# Editing a minibinder against antibiotic biosynthesis monooxygenase

The target is antibiotic biosynthesis monooxygenase from Gammaproteobacteria.

Target sequence: MLAELRELAVSQYGCVDIQSVTEGENEITISYWNSLDEIKIWKQDERHLRAQSMGREKWYKSYQVQVVEVLKDYKG

Starting binder: QPPYQAVTLPRSGDDILMASSNGEARPPRGRRRYRVEFRRGDLSVAFYLFARSKRKLRRLIRRLARKARYRYRIEDLDQ

The two are predicted to dock like this:
């Protein structure tokens, strides 16, 4: 299920790269995108897909996201 | 290189929680505030988490950084 979600993000939602780790109840995912709009659409759809797959309506309530710009050191 | 990183905690228990994007929010009781930095070449990105256990957090972050081919650093902001 999680691997299928990661594959979907890349193939259908514009995700450039995505990695996950899980230990017990803890799951952390990082993903990389060219657009904030792509992130918004994916996160909305992922919440529903997880809720449907898990049969638990409260998944989306605990879903937390932080979006950060990637910084590059520049040499002119 | 894509300009945006999303860090997601889709169904964590109470061990690890998302902090504010600037690291200024006060952690819930029993947790400390951590800044995690990933670096690869001249690229860097930092994000902020609350966690009960630095050891457990480091285990997860190390595995994540390895899979994503980043070097990592974890800073305890409340120490």
């Amino acid at each position: 299920m999680l691997a299928e979600l990661r594959e979907l993000a890349v193939s259908q939602y514009g995700c450039v790269d995505i990695q996950s780790v899980t230990e017990g109840e803890n799951e952390i995912t990082i993903s990389y995108w060219n657009s904030l709009d792509e992130i918004k659409i994916w996160k909305q759809d992922e919440r529903h897909l997880r809720a449907q797959s898990m049969g638990r309506e409260k998944w989306y309530k605990s879903y937390q996201v932080q979006v950060v710009e990637v910084l590059k050191d520049y040499k002119g | 290189q894509p300009p945006y990183q999303a860090v997601t905690l889709p169904r964590s228990g109470d061990d690890i929680l998302m902090a504010s994007s600037n690291g200024e929010a006060r952690p819930p009781r029993g947790r400390r505030r951590y800044r995690v930095e990933f670096r690869r070449g001249d690229l860097s990105v930092a994000f902020y988490l609350f966690a009960r256990s630095k050891r457990k957090l480091r285990r997860l972050i190390r595995r994540l950084a390895r899979k994503a081919r980043y070097r990592y650093r974890i800073e305890d902001l409340d120490q």

All structures and binding outcomes here are computed, not measured.

## L43R

Q: What happens when arginine replaces L43 in the binder's fourth strand?

A: Predicted affinity is about the same, and the starting design remains the baseline. The leucine rests against target V70 and K72, while the arginine finds no lasting partner. This small patch of side-chain packing appears dispensable.

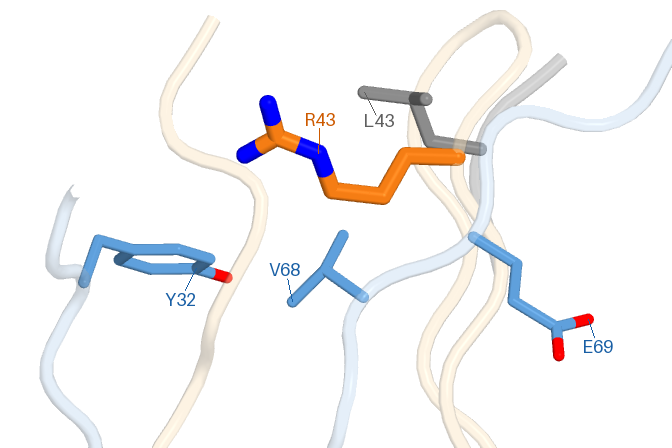
L43R near target Y32, V68 and E69, with the old binder overlaid on the new pose, the old side chain gray, the new one orange and target residues blue. Each close-up shows one of several predicted models, with close polar atoms joined by dashes; some don't hold up in repeat predictions, and the text doesn't count them.

## M18L

Q: How does M18L, in the binder's second strand, compare?

A: The calculation has no real preference, so methionine stays. Both residues lie against target Q64, V65 and Q66 and make a backbone hydrogen bond to Q64. A nonpolar side chain of similar size seems to do the same job.

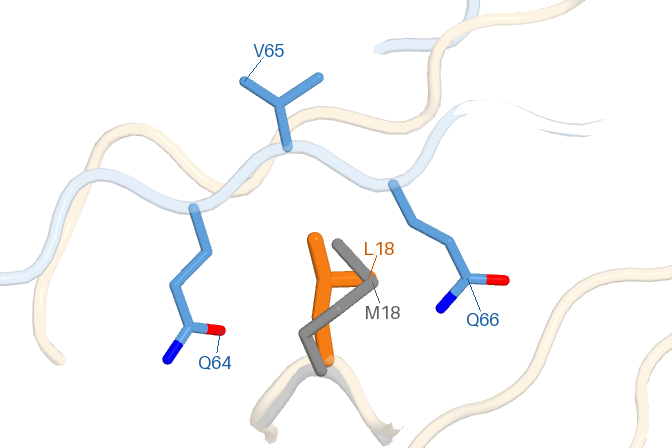
M18L beside target Q64, V65 and Q66.

## A6I

Q: What does a bulkier side chain, A6I, do in the binder's first strand?

A: The variant is a poorer predicted binder and is dropped. Isoleucine keeps alanine's backbone pairing with target S31 and its contact with I39, and also reaches W33. Binder R11 gains contact with target Y60. These additions do not explain the decline, though the branched side chain may crowd the paired strands.

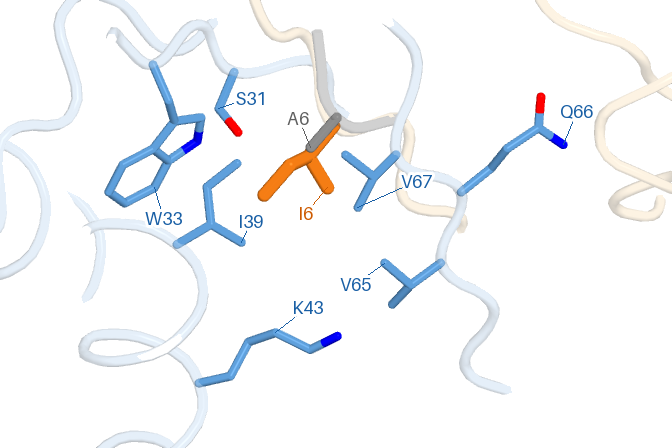
A6I among target S31, W33, I39 and V67.

## R11N

Q: Further along that strand, what is the effect of R11N?

A: Predicted affinity is essentially unchanged, and R11 stays. The arginine only grazes target E25 and S62, whereas the shorter, neutral asparagine settles against E25, N26 and E27. Closer contact with this polar stretch brings no evident benefit.

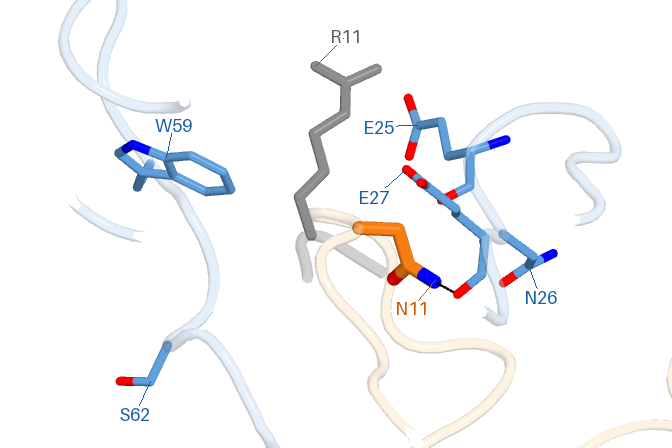
R11N with target E25, N26, E27 and S62.

## R63K

Q: Does exchanging one positive residue for another, R63K, matter in the binder's helix?

A: The variant is expected to bind about as well as the baseline and is not kept. Lysine preserves the contact with target V21 and the hydrogen bond to the T22 backbone, and adds a salt bridge to E23. Nearby packing is reshuffled, with binder L60 leaving target V21, which may offset the new charge pair.

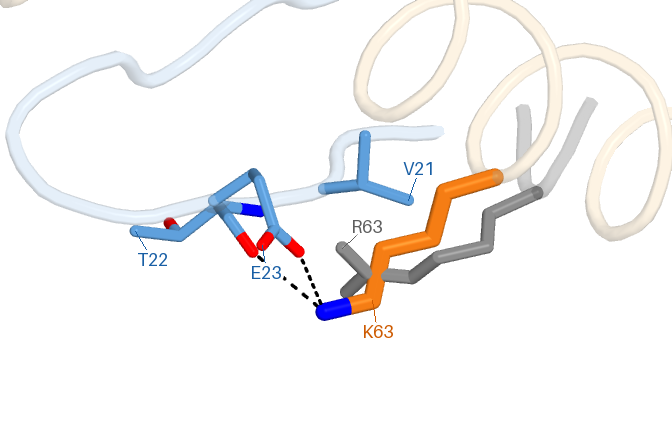
R63K beside target V21, T22 and E23.

## L9I, M18E and K67M

Q: What comes of combining the strand edits L9I and M18E with K67M in the helix?

A: Predicted affinity holds roughly level, and the baseline stands. Binder I9 retains backbone pairing with target Q64 but loses leucine's packing on I28. The charged E18 gives up methionine's hold on target Q64 through Q66. Binder M67 stays against target Q19, hydrogen bonding there instead of at S20, and leaves V21. The interface seems able to absorb these losses.

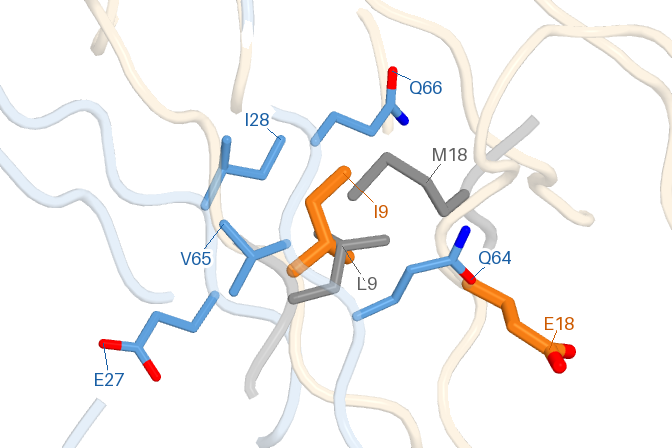
L9I and M18E near target I28, Q64, V65 and Q66.

## R63Y, L64Q and Y70W

Q: How does the binder respond to R63Y and L64Q in the helix, plus Y70W in the following loop?

A: It is a far poorer predicted binder, so the edits are discarded. No reliable bound arrangement emerges. In the baseline, binder R63 meets target V21 and T22, Y70 meets target Y32, and L64 covers a target patch including V21, I28 and I30. Polar glutamine on that greasy surface is a plausible cause, but the edits cannot be separated.

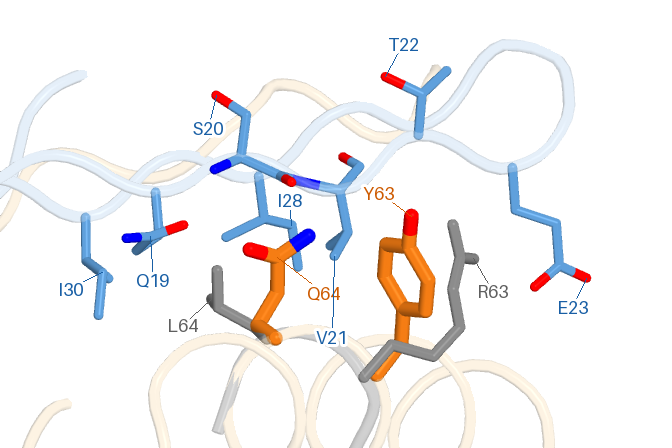
L64Q and R63Y overlaid on the baseline pose, near target V21, E23, I28 and I30.

## P10A

Q: What follows from replacing P10, in the binder's first strand, with alanine?

A: Predicted affinity is much higher, and this variant becomes the baseline. Proline sits against target E27, R50 and Y63. Alanine forms a backbone hydrogen bond with target E27 and nestles against Y60 and Y63, while neighboring binder R11 gains backbone pairing with target K61.

Proline has no amide hydrogen to donate, and its ring restricts the backbone. Removing it probably lets the strand pair further along the target.

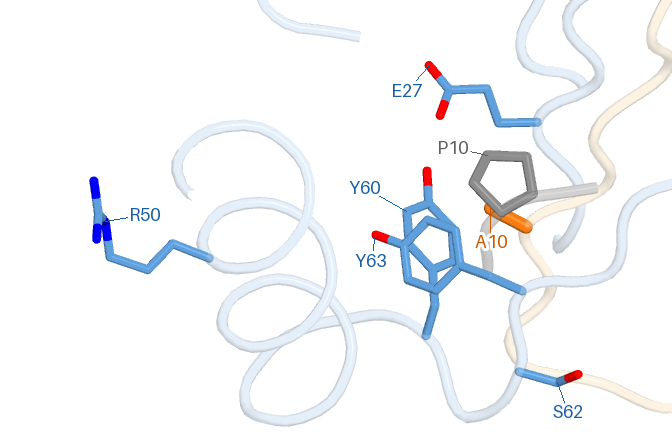
P10A among target E27, R50, Y60 and Y63.

## A6W, S12W and M18Q

Q: What do the strand edits A6W and M18Q do alongside the loop edit S12W?

A: The calculation strongly disfavors them, and none is kept. The binder shifts: its position 6 pairs with target W33 instead of S31, and position 12 with target E27 instead of E25. Binder Q18 still touches target Q64 and Q66, but P2 loses target V16, Y32 and W33. The large rings may push the strand out of register, despite finding contacts of their own.

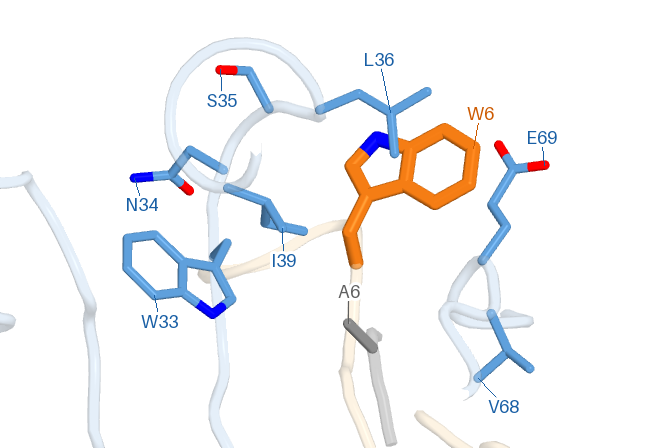
A6W near target W33, L36, V68 and E69, with the old binder overlaid on the new pose.

## L9Y, D42I and L60V

Q: How do L9Y in the first strand, D42I in a loop and L60V in the helix fare together?

A: The variant is expected to be a much weaker binder and is set aside. Its placement is too uncertain to assign contacts. In the baseline, binder L9 meets target N26 and Q64, D42 meets target K72 and D73, and L60 meets target E23 and I28. Added bulk, lost charge or shorter reach could each contribute.

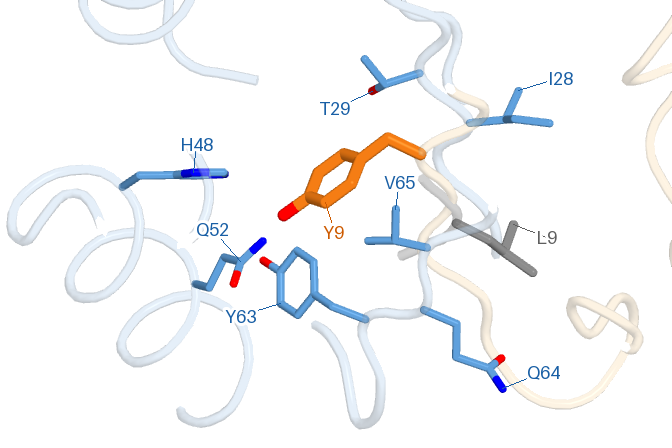
L9Y overlaid on the baseline pose, near target I28, T29, Y63 and Q64.

## D15K

Q: What does reversing a binder loop charge with D15K do?

A: Predicted affinity is far lower, so D15 stays. The aspartate lies near target E25, an apparent repulsion, yet lysine hardly engages that glutamate. Elsewhere, binder Q5 and R11 lose their hydrogen bonds to target Y32 and Q64, respectively. Local charge does not explain the result; the aspartate may help shape the loop.

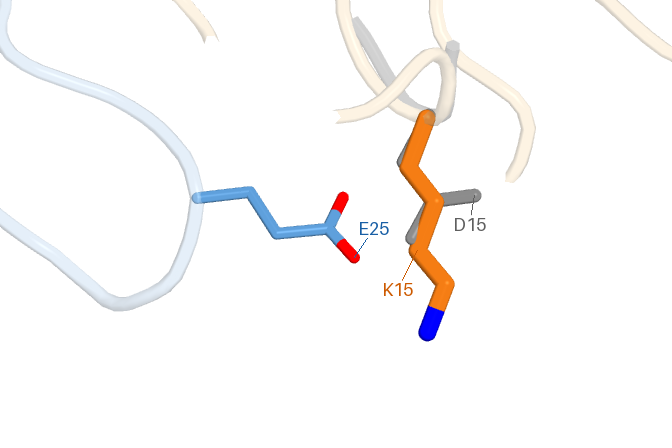
D15K near target E25.

## R11S

Q: With A10 now next door, how does R11S compare?

A: It is a comparable predicted binder and is not adopted. Serine keeps the backbone pairing with target K61 and S62, and trades arginine's hydrogen bond to Q64 for bonds to E25 and N26. Binder D14 loses its salt bridge to target K61. The backbone may matter more than the side chain at position 11.

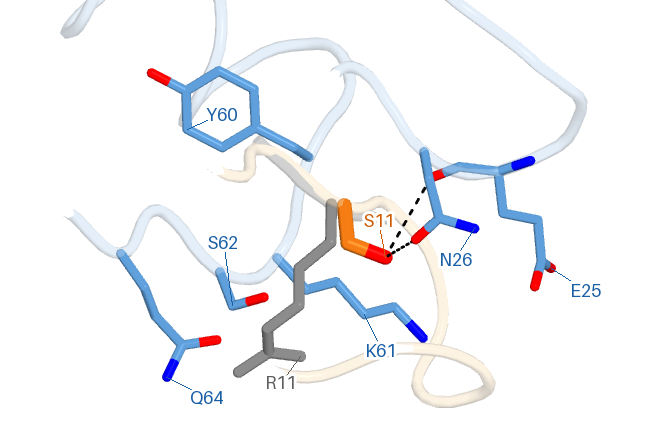
R11S with target E25, N26, K61, S62 and Q64.

## Y4V

Q: What happens with Y4V, near the start of the binder's first strand?

A: The calculation disfavors it, and tyrosine is retained. Backbone pairing with target W33 survives, as does contact with L36, but valine packs toward I39 and V67 in place of W33, N34 and S35. Binder P2 also loses contact with target V16, Y32 and W33. The broad ring may help seat this end of the strand.

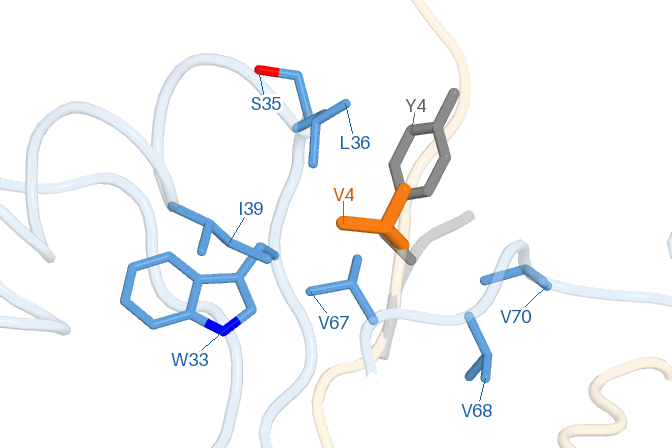
Y4V among target W33, L36, I39 and V67.

## R11K, A19L and A68Q

Q: What results from R11K in the first strand, A19L in a loop and A68Q in the helix?

A: This is a much poorer predicted binder, leaving the baseline in place. Binder K11 still pairs with target K61 and S62, and Q68 adds a hydrogen bond to target Y32. Binder L19, however, lacks alanine's backbone hydrogen bond to target Q66. Since position 11 tolerates other edits, suspicion leans toward the enlarged alanine sites, though neither is tested alone.

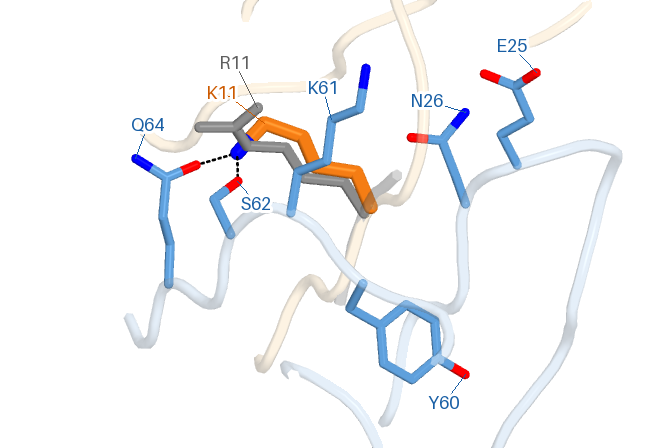
R11K near target K61, S62 and Q64.

## P3S, R63H and Y70R

Q: What results from P3S in the first strand, R63H in the helix and Y70R just beyond it?

A: The variant is expected to be a stronger binder, and all three edits enter the baseline. Binder S3 keeps proline's backbone pairing with target V70 and adds pairing with W33. Binder H63 stays on target V21 and hydrogen bonds to E23, replacing a salt bridge. Binder R70 preserves tyrosine's packing and hydrogen bond with target Y32 while adding a salt bridge to D17.

Elsewhere, binder R39 forms a salt bridge with target D73. Both the extra backbone pairing and the new charge pairs could help, so no single edit earns the credit.

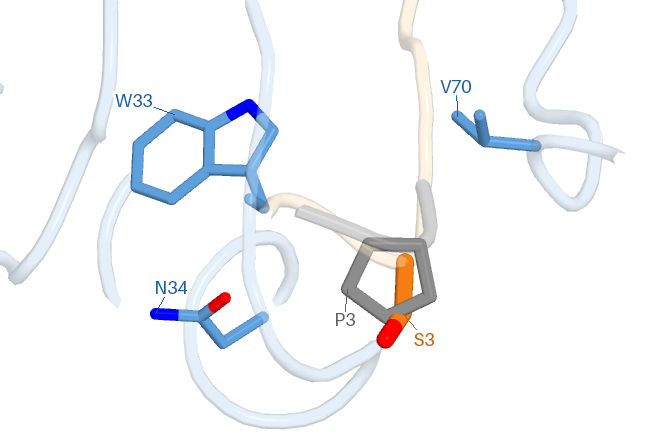
P3S beside target W33, N34 and V70.

## S21N

Q: Does the binder loop edit S21N make a difference?

A: Predicted affinity scarcely moves, and serine stays. Either small polar residue leans on target Q66, and the amide of asparagine picks up no new hydrogen bond to the target.

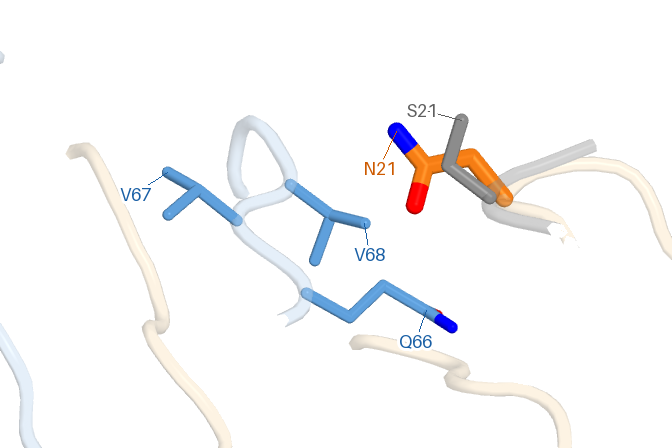
S21N near target Q66, V67 and V68.

## I61Q

Q: What is the effect of a polar edit, I61Q, in the binder's helix?

A: The variant is strongly disfavored by the calculation and is dropped. Isoleucine only brushes target I28, and glutamine makes no persistent contact. Yet packing changes widely: binder M18, V45 and L60 lose target V65, V68 and E23, respectively. I61 may support the binder's own hydrophobic core, positioning the residues that do meet the target.

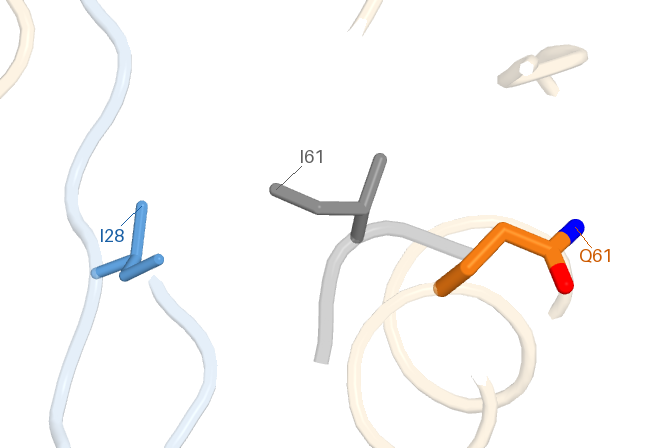
I61Q near target I28.

## G13W, R39H and L43D

Q: How does the loop edit G13W fare with the strand edits R39H and L43D?

A: Predicted affinity is much lower, and the baseline is unchanged. Binder W13, like glycine, hardly reaches the target. H39 loses arginine's salt bridge to target D73, while D43 keeps leucine's contacts and gains a salt bridge to target K72. Losing the first charge pair or glycine's flexibility might be costly, but the contacts do not settle it.

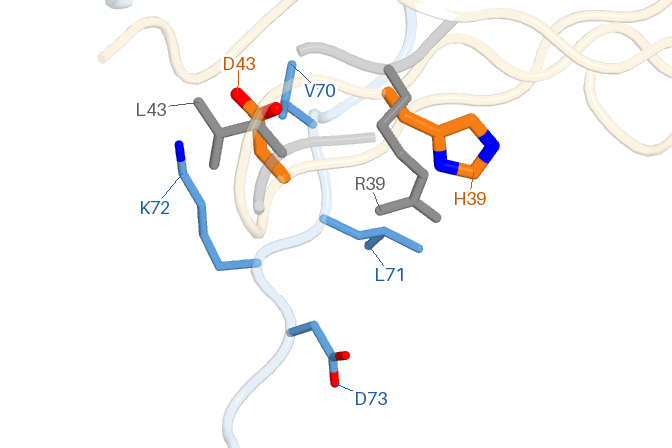
L43D and R39H beside target V70, L71, K72 and D73.

## Y4F, L17I and F47Y

Q: What do the conservative strand edits Y4F, L17I and F47Y do together?

A: They give a far poorer predicted binder and are not carried forward. Binder F4 keeps tyrosine's contacts, I17 remains at the fringe near target Q64, and Y47 touches target V68 instead of I28. Binder Q5 loses its hydrogen bond to target Y32, and D14 its salt bridge to target K61. A hydroxyl at position 47 may suit its nonpolar surroundings badly, though that edit is not isolated.

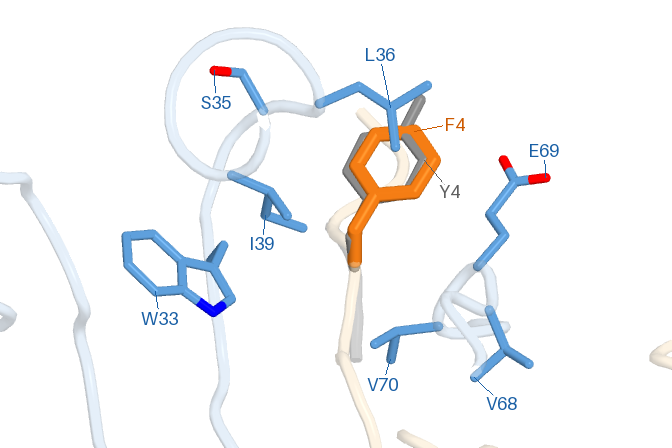
Y4F among target W33, S35, L36 and E69.

## The final design: P3S, P10A, R63H and Y70R

The best design overall carries these four edits and is a far better predicted binder than the starting design, with a confidently modelled interface.

Final binder: QPSYQAVTLARSGDDILMASSNGEARPPRGRRRYRVEFRRGDLSVAFYLFARSKRKLRRLIRHLARKARRRYRIEDLDQ

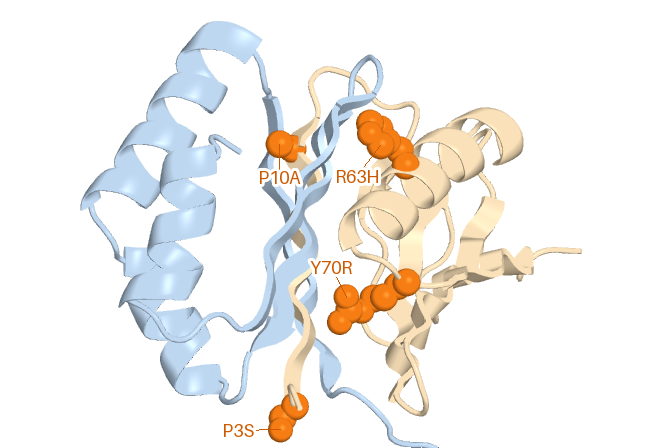
The final complex, with the target pale blue, the binder pale orange and the side chains changed by P3S, P10A, R63H and Y70R as orange spheres.

## What this target wants from a binder

Above all, the predictions favor a long binder strand with its backbone free to hydrogen bond. Binder positions 3 to 12 pair with target E25 through W33 on one side and K61 through V70 on the other. Alanine in place of proline at position 10 is the clearest gain, and serine at 3 fits the same idea, although it arrives with other edits. Along this strand, small alanine is preferred at 6 and aromatic tyrosine over valine at 4.

Around the strand, the favored design covers target V21, I28 and I30 with nonpolar side chains from binder V7, F38, F47, L60 and L64. Binder D42 and S44 add backbone pairing near the target's C-terminus. Binder R39, H63 and R70 offer positive or polar partners to target D73, E23 and D17, respectively, though their individual value is untested. Binder positions 11, 18, 21 and 43 each tolerate at least one other side chain.

The predictions argue against proline where the strand needs to pair, bulk at binder position 6, lysine in place of D15 and polar glutamine in place of I61. They also caution against judging an edit by an added contact or salt bridge alone: preserving the strand's register, and probably the fold behind it, appears to matter more.